# Fitting a helical minibinder to a putative nucleotidyltransferase

A protein surface that mixes hydrocarbon, aromatic rings and charges of both signs poses a problem for any partner. Covering the nonpolar groups is favorable, but stripping water from their polar neighbors has a cost unless new interactions repay it. The helical site considered here, on a putative nucleotidyltransferase from Gammaproteobacteria, is such a surface.

Target sequence: MTSKSSENPAILKLRELLTKFPQIRLAVLFGSMASGKARPDSDIDVGVQADKELTSDERIAITEAIALAFNRAVDLVDLRTAGQPLLDQIVHNGIQVIGTRHQWGDLIYRNIMENEDFVPYQKRILEGRRRAWMNNS

Starting binder, 78 residues: PSPEEQKQMAIQTFLRKAERLFKRLYAEGKSVEQLLDIAEIAGGAFENHYNRNNPEKVTEKELREILAEMKRQIRALQ

Co-folded model of the target and the binder:
Amino acid sequence: MTSKSSENPAILKLRELLTKFPQIRLAVLFGSMASGKARPDSDIDVGVQADKELTSDERIAITEAIALAFNRAVDLVDLRTAGQPLLDQIVHNGIQVIGTRHQWGDLIYRNIMENEDFVPYQKRILEGRRRAWMNNS
Amino acid sequence: PSPEEQKQMAIQTFLRKAERLFKRLYAEGKSVEQLLDIAEIAGGAFENHYNRNNPEKVTEKELREILAEMKRQIRALQ
């Protein structure tokens, strides 16, 4: 069996583990474990999203379960509150573990809209095309 | 700006920002097929988000034009 999901046992293991936390709606593996560049001492980076921000007890329980299963330090991110540039890293390098196509799409959309358009936006504001549109509308 | 002008500005902002994402993902090794799938998902998410927050909806014609433009953006990377 040579499918990508069967070739990443971390995904299968993490999915089985995290389905035991029914509040988790979306889960994403990111970082070195997702890119295939993990070292034996690398952290396992996991983003999760529930219907509301995770409580401290929930974070501890989820973190401990992952740490026990993988025997690694865990970097747990609440996707509900993740900001840039971490959100961009998760979208670029992350592998969806739990969730729907729609929930993954919402994360991608959020990343698209929350990135700063630092040079093109200012340049567009100052150039005549945008100024003319704004002044002539 | 008028509500229609605000919608067109939102569409153009989304398309510009989406193109930046496609360029980065392509440079990182995503296939055109993967990017086309992402575009359909992102376009639907834009429509849903915009329609939830605005009384004037993105029309079916507008959504098709958004998706077509993202396809053009992605194919231009080849």

The binder's first helix lies against the target's His92, Tyr109, Ile112 and Met113, and reaches Asp88 and Asp117. Its second helix covers the target's Arg101, Gly105, Ile108 and Tyr109. Each candidate mutates the baseline, meaning the best binder so far, and is compared with it. All structures and outcomes express how a predictive model sees the interface, and none comes from an experiment.

## Candidate 1: Phe46 to Leu

Phe46, on the binder's second helix, rests against the target's Tyr109. With leucine in its place, predicted binding is essentially unchanged, and the baseline stands. Leu46 meets the same tyrosine, which suggests that this contact does not require an aromatic partner.

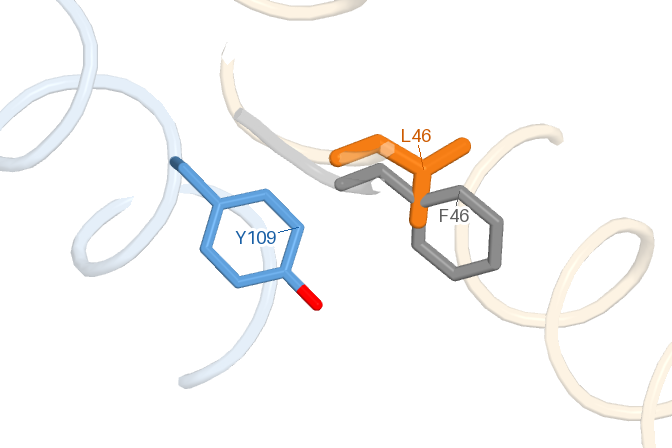
Phe46 to Leu beside target Tyr109, with the old side chain in gray, the new one in orange and the target in blue. In every panel, a dashed line is a polar contact in that particular model; the discussion ignores those that don't recur across predictions.

## Candidate 2: Glu5 to Arg and Asp37 to Gln

Glu5, early in the first helix, has no lasting contact with the target, whereas Asp37, in the second, forms a salt bridge with target Arg101. The modelled interface holds about level, and neither mutation is kept.

Neither new side chain engages the target steadily. Binder Lys30 gains a hydrogen bond to the backbone of target His92, while Arg24 loses its bond to that residue. The salt bridge seems dispensable here, although the other changes could mask its loss.

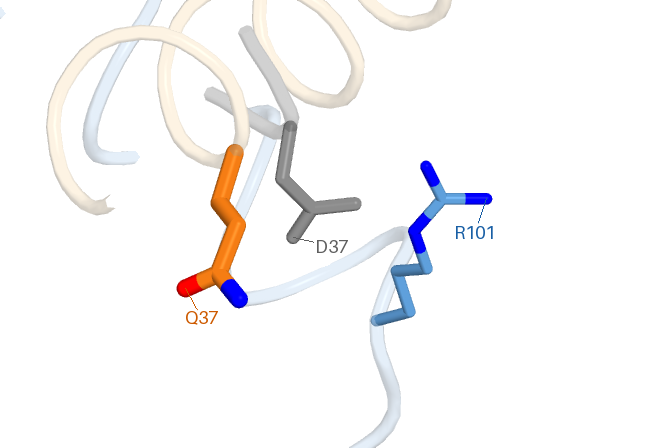
Asp37 to Gln, shown with target Arg101.

## Candidate 3: Glu28 to Asp

Glu28 lies at the end of the first helix, against target His92. Shortening it by a methylene group makes predicted binding stronger, and Asp28 enters the baseline.

The aspartate still touches His92 and now hydrogen-bonds to it, while binder Arg24 gives up its own hydrogen bond there. Since the charge is the same, the gain probably comes from a better-placed, less mobile carboxylate.

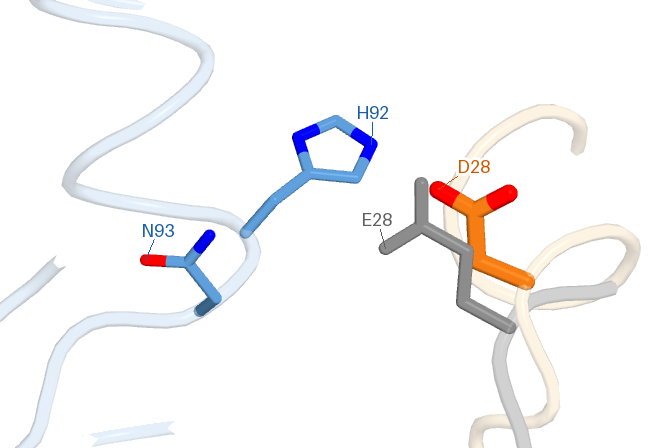
Glu28 to Asp, shown with target His92 and Asn93.

## Candidate 4: Phe46 to Ile

Isoleucine replaces the phenylalanine that leans on target Tyr109. The modelled interface deteriorates, so Phe46 stays.

Ile46 still reaches the tyrosine. Elsewhere, binder Ile41 picks up target Trp104, and Glu40 loses a salt bridge that it makes with target Arg101 in the baseline. Because leucine is tolerated, shape is the likelier problem: isoleucine branches next to the backbone, which suits a helix less well.

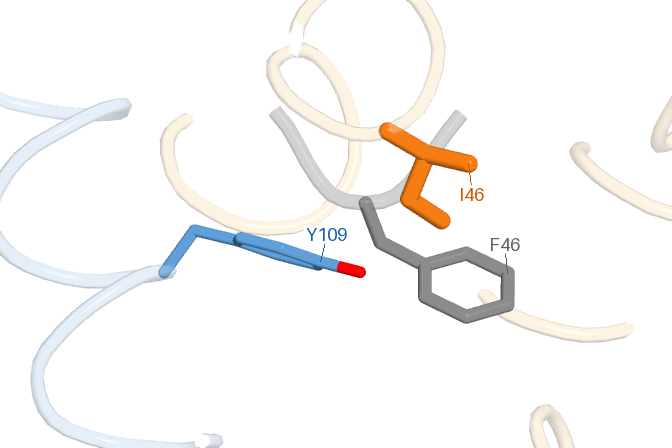
Phe46 to Ile, next to target Tyr109.

## Candidate 5: Lys17 to Met

Lys17, in the first helix, lays its hydrocarbon stem across target Ile112 and Met113 and pairs its charge with Asp117. Predicted binding is far weaker with methionine, and the mutation is dropped.

Met17 touches Ile112, Asn115 and Glu116, leaving Met113 and Asp117 behind, and the bridge from binder Glu40 to Arg101 also disappears. Methionine mimics the stem of lysine but lacks its charged, hydrogen-bonding tip, which may be what matters here.

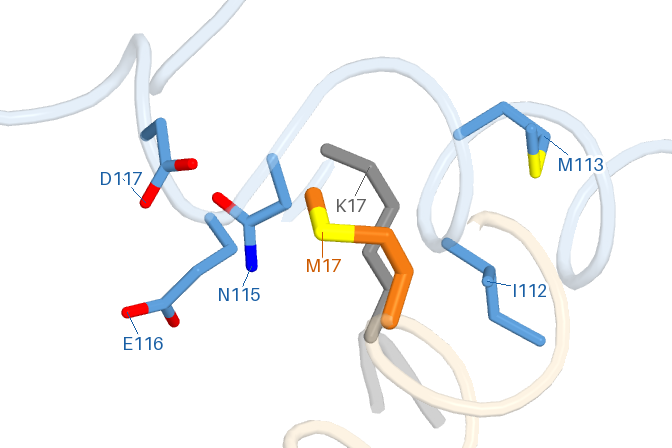
Lys17 to Met among target Ile112, Met113, Asn115, Glu116 and Asp117.

## Candidate 6: Asp37 to Asn

Asp37, a salt-bridge partner of target Arg101, becomes a neutral amide of similar size. The result is weaker predicted binding, and the baseline keeps its aspartate.

Asn37 only grazes the arginine. Lost charge pairing may contribute, but glutamine also removes the bridge in candidate 2 without an evident penalty. The accompanying mutation there, or glutamine's greater preference for helices, might account for the difference.

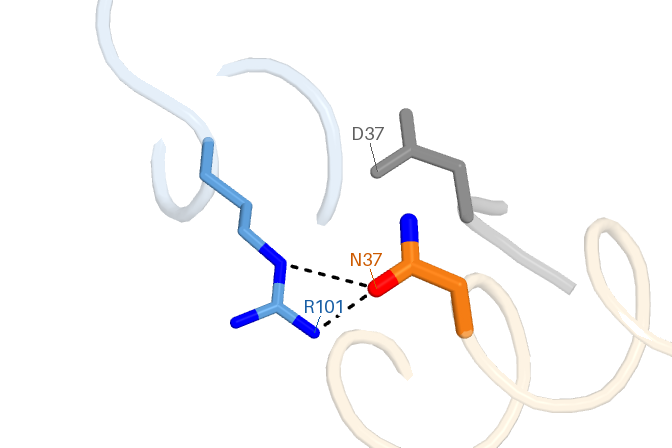
Asp37 to Asn, beside target Arg101.

## Candidate 7: Arg20 to Gly and Arg24 to Ser

Both arginines belong to the first helix. In the baseline, Arg20 just brushes target Glu116, and Arg24 forms a salt bridge with target Asp88. The modelled interface improves, and both mutations are carried forward.

Ser24 hydrogen-bonds to target His92, Gly20 has a marginal contact with Phe118, and binder Ile41 now meets Trp104. Removing long, flexible side chains may let the helices settle more comfortably, but neither mutation can be credited alone.

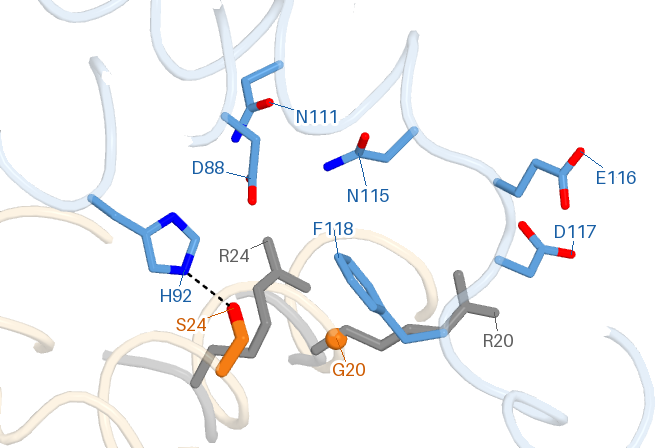
Arg20 to Gly and Arg24 to Ser, with target residues including Asp88, His92, Glu116 and Phe118.

## Candidate 8: Lys17 to Val

In this baseline, Lys17 covers target Ile112 and Met113, pairs with Asp117 and hydrogen-bonds to the backbone of Asn115. With valine the modelled interface deteriorates sharply, so lysine remains.

Val17 touches Ile112 and Phe118, and the binder shifts on the target. Its Thr13 meets Phe118 and its Ser24 rests against His92, while Arg16 loses its bridge to Asp117. A short, branched side chain probably supplies neither the reach nor the polarity of lysine.

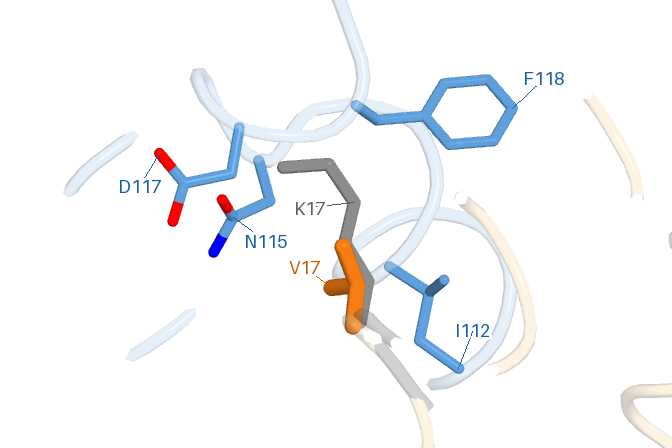
Lys17 to Val near target Ile112, Asn115, Asp117 and Phe118, with the old binder superimposed on the new pose.

## Candidate 9: Ser24 to Asp and Ile41 to Val

Ser24 hydrogen-bonds to target His92, and Ile41, on the second helix, sits against target Arg101, Trp104 and Gly105. Predicted binding stays about the same, and the baseline is retained.

Asp24 hardly reaches His92, Val41 keeps Arg101 and Gly105 but loses Trp104, and binder Arg16 no longer pairs with Asp117. The contacts alone do not explain why these losses cost so little.

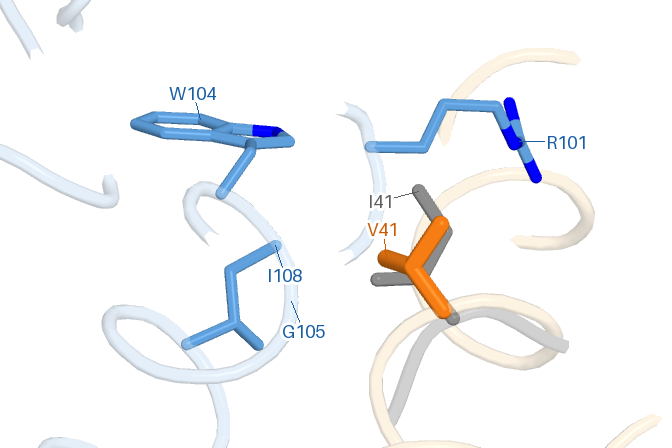
Ile41 to Val, with target Arg101, Trp104, Gly105 and Ile108.

## Candidate 10: Phe46 to Tyr

This mutation adds a hydroxyl to the ring that contacts target Tyr109. It makes no appreciable difference to predicted binding and is not adopted.

Tyr46 preserves the ring contact, so the hydroxyl appears to be accommodated. Binder Lys17 loses its salt bridge with Asp117, a hint that the lysine's value goes beyond that pairing.

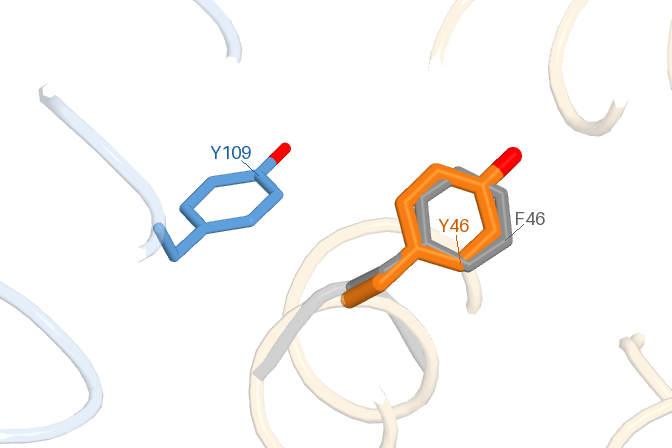
Phe46 to Tyr beside target Tyr109, with the old binder overlaid on the new pose.

## Candidate 11: Arg16 to Glu and Ala45 to Asp

Arg16, on the first helix, pairs with target Asp117, while Ala45, on the second, fits against target Gly105 and Tyr109. Predicted binding becomes much weaker, and both mutations are discarded.

Glu16 merely skims Phe118. Asp45 keeps the alanine's contacts and hydrogen-bonds to the backbone of target Asp106, but lies close to that residue's negative charge. Binder Lys17 trades its links to Asn115 and Asp117 for a hydrogen bond to the Met113 backbone. Added acids plausibly suit these acidic surroundings poorly, though their separate effects are unknown.

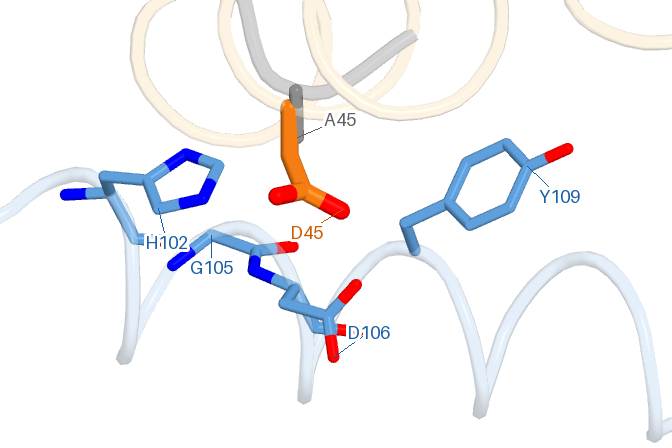
Ala45 to Asp, with target His102, Gly105, Asp106 and Tyr109.

## Candidate 12: Asp28 to Asn and Ile41 to Arg

Asp28 rests on target His92, and Ile41 on target Arg101, Trp104 and Gly105. Changing both causes the modelled interface to deteriorate, and the baseline stands.

Asn28 still touches His92. Arg41 contacts Trp104 and Arg101, bringing like charges together, and binder Glu40 loses its bridge to Arg101. Repulsion is a reasonable explanation, but a cost from Asn28 cannot be excluded.

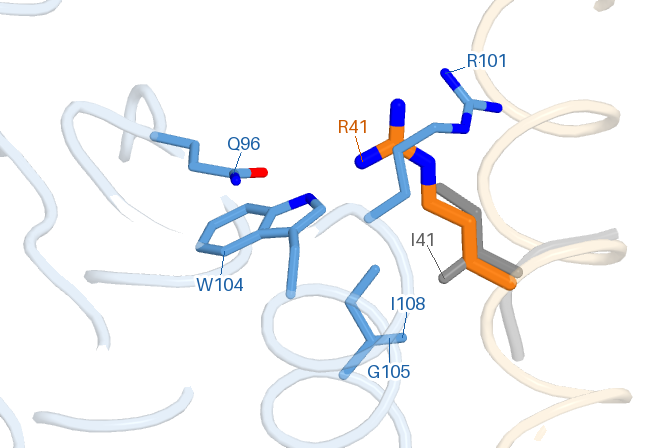
Ile41 to Arg among target Gln96, Arg101, Trp104, Gly105 and Ile108.

## Candidate 13: Ile41 to Met

The branched isoleucine lying against target Arg101, Trp104 and Gly105 gives way to a longer, unbranched side chain. Predicted binding is stronger, and Met41 joins the baseline.

Methionine touches Arg101 and Trp104 without acquiring any new partner. The benefit may lie in the quality of the fit, since a flexible, uncharged chain can conform to the arginine stem and the indole ring.

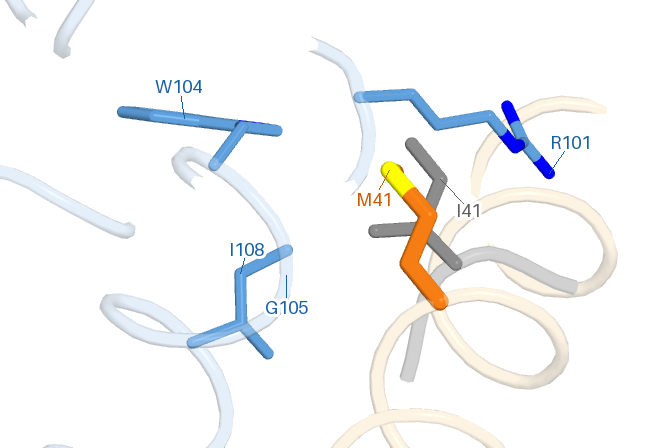
Ile41 to Met, with target Arg101, Trp104, Gly105 and Ile108.

## Candidate 14: Phe46 to Pro

Proline takes the place of the second-helix phenylalanine beside target Tyr109. The modelled interface deteriorates, and the mutation is set aside.

Pro46 maintains contact with the tyrosine. Binder Leu21 and Ala42 gain contacts with target Phe118 and Ile108 respectively, while Glu40 parts from Arg101. Proline lacks the amide hydrogen needed for helical hydrogen bonding, so backbone strain is a likely cause.

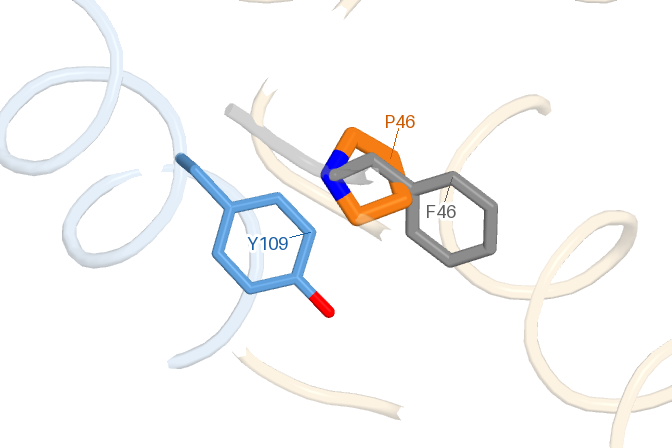
Phe46 to Pro, next to target Tyr109.

## Candidate 15: Met41 to Tyr

Met41 lies along target Arg101 and Trp104. Tyrosine here leaves predicted binding far weaker, so methionine is retained.

Tyr41 keeps Arg101 but contacts His102 instead of Trp104, and the salt bridge from binder Glu40 is lost. The broad, rigid ring probably cannot follow the contour that the nonaromatic hydrophobic side chains fit.

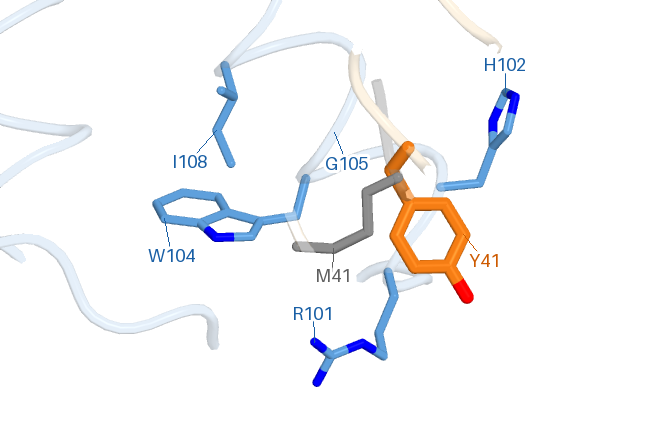
Met41 to Tyr among target Arg101, His102, Trp104, Gly105 and Ile108.

## Candidate 16: Leu25 to Met

Leu25, late in the first helix, touches target His92. The modelled interface is about as good with methionine, and the baseline keeps leucine.

Met25 extends to Val91 as well as His92, while binder His49 loses a hydrogen bond to target Asp106. Either nonpolar side chain seems adequate at this position.

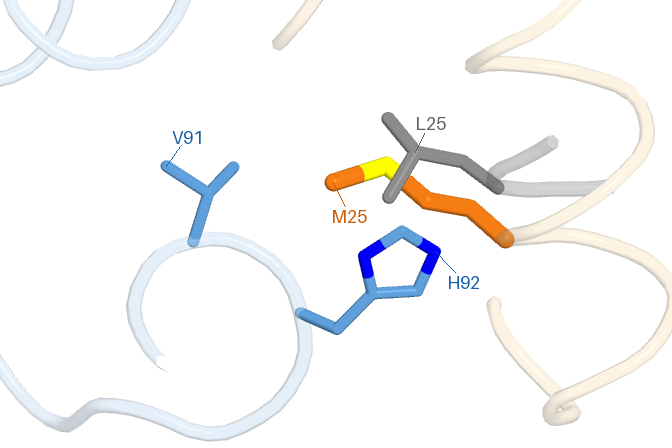
Leu25 to Met, beside target Val91 and His92.

## Candidate 17: Lys17 to Leu and Leu21 to Arg

These residues lie a turn apart on the first helix, Lys17 against target Ile112 and Met113, and Leu21 against target Val91 and Ile112. Together the mutations give weaker predicted binding, and neither is kept.

The binder changes position, and Leu17 retains only Met113. Arg21 lies along Asn111, Ile112 and Asn115, pairs with Asp88, and hydrogen-bonds to Asn115 and the Asn111 backbone. Binder His49 loses its bond to Asp106. The new polar contacts may not repay the disturbed packing, though the two mutations cannot be judged separately.

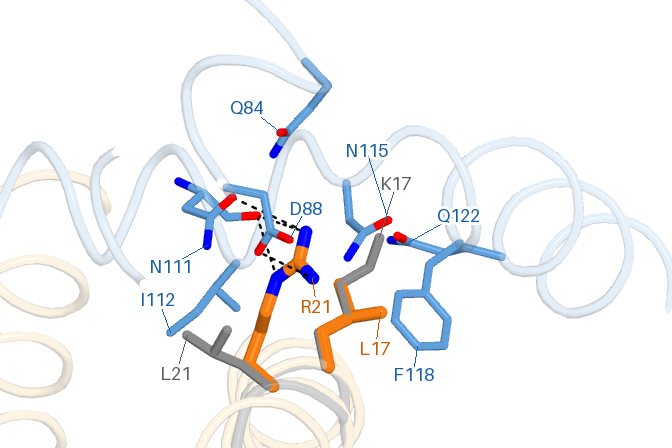
Lys17 to Leu and Leu21 to Arg near target Asp88, Asn111, Ile112 and Asn115, with the old binder superimposed on the new pose.

## The resulting design

Candidate 13 is the best overall, combining Arg20 to Gly, Arg24 to Ser, Glu28 to Asp and Ile41 to Met. Its predicted binding is far stronger than that of the starting binder, and its interface is modelled with confidence.

Final sequence: PSPEEQKQMAIQTFLRKAEGLFKSLYADGKSVEQLLDIAEMAGGAFENHYNRNNPEKVTEKELREILAEMKRQIRALQ

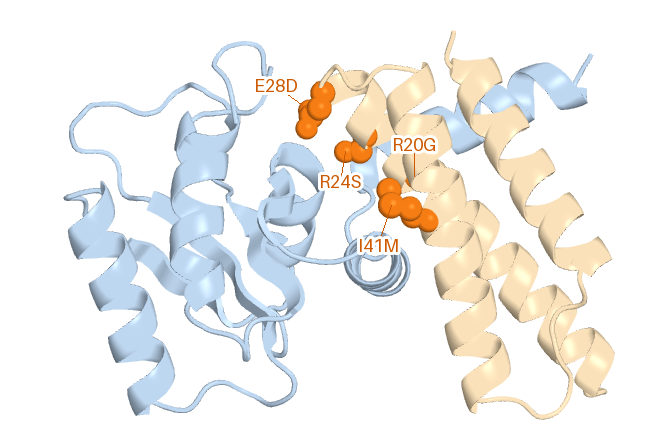
The final complex, with the target in pale blue, the binder in pale orange and side chains that differ from the start as orange spheres.

## What the target asks of a binder

The predictions favor a nonpolar center. Binder Phe14, Ala18 and Leu21 gather around target Ile112, Ile38 covers Ile108, and Ala45, Phe46 and His49 meet Tyr109. Position 46 accepts phenylalanine, leucine or tyrosine. At position 41, beside target Arg101 and Trp104, flexible methionine does best among the residues tried. Position 17 favors lysine, with its long stem and polar tip, and every candidate replacing it fares worse.

At the edges, the favored design places the short polar Ser24 and Asp28 and the nonpolar Leu25 around target His92, although the serine's benefit is seen only together with Gly20. The acidic Asp37 and Glu40 face target Arg101.

The predictions argue against isoleucine or proline at position 46, tyrosine at 41 and asparagine at 37. Less certainly, because the evidence comes from paired mutations, they also disfavor a positive charge beside target Arg101 and negative charges facing target Asp106 and Asp117.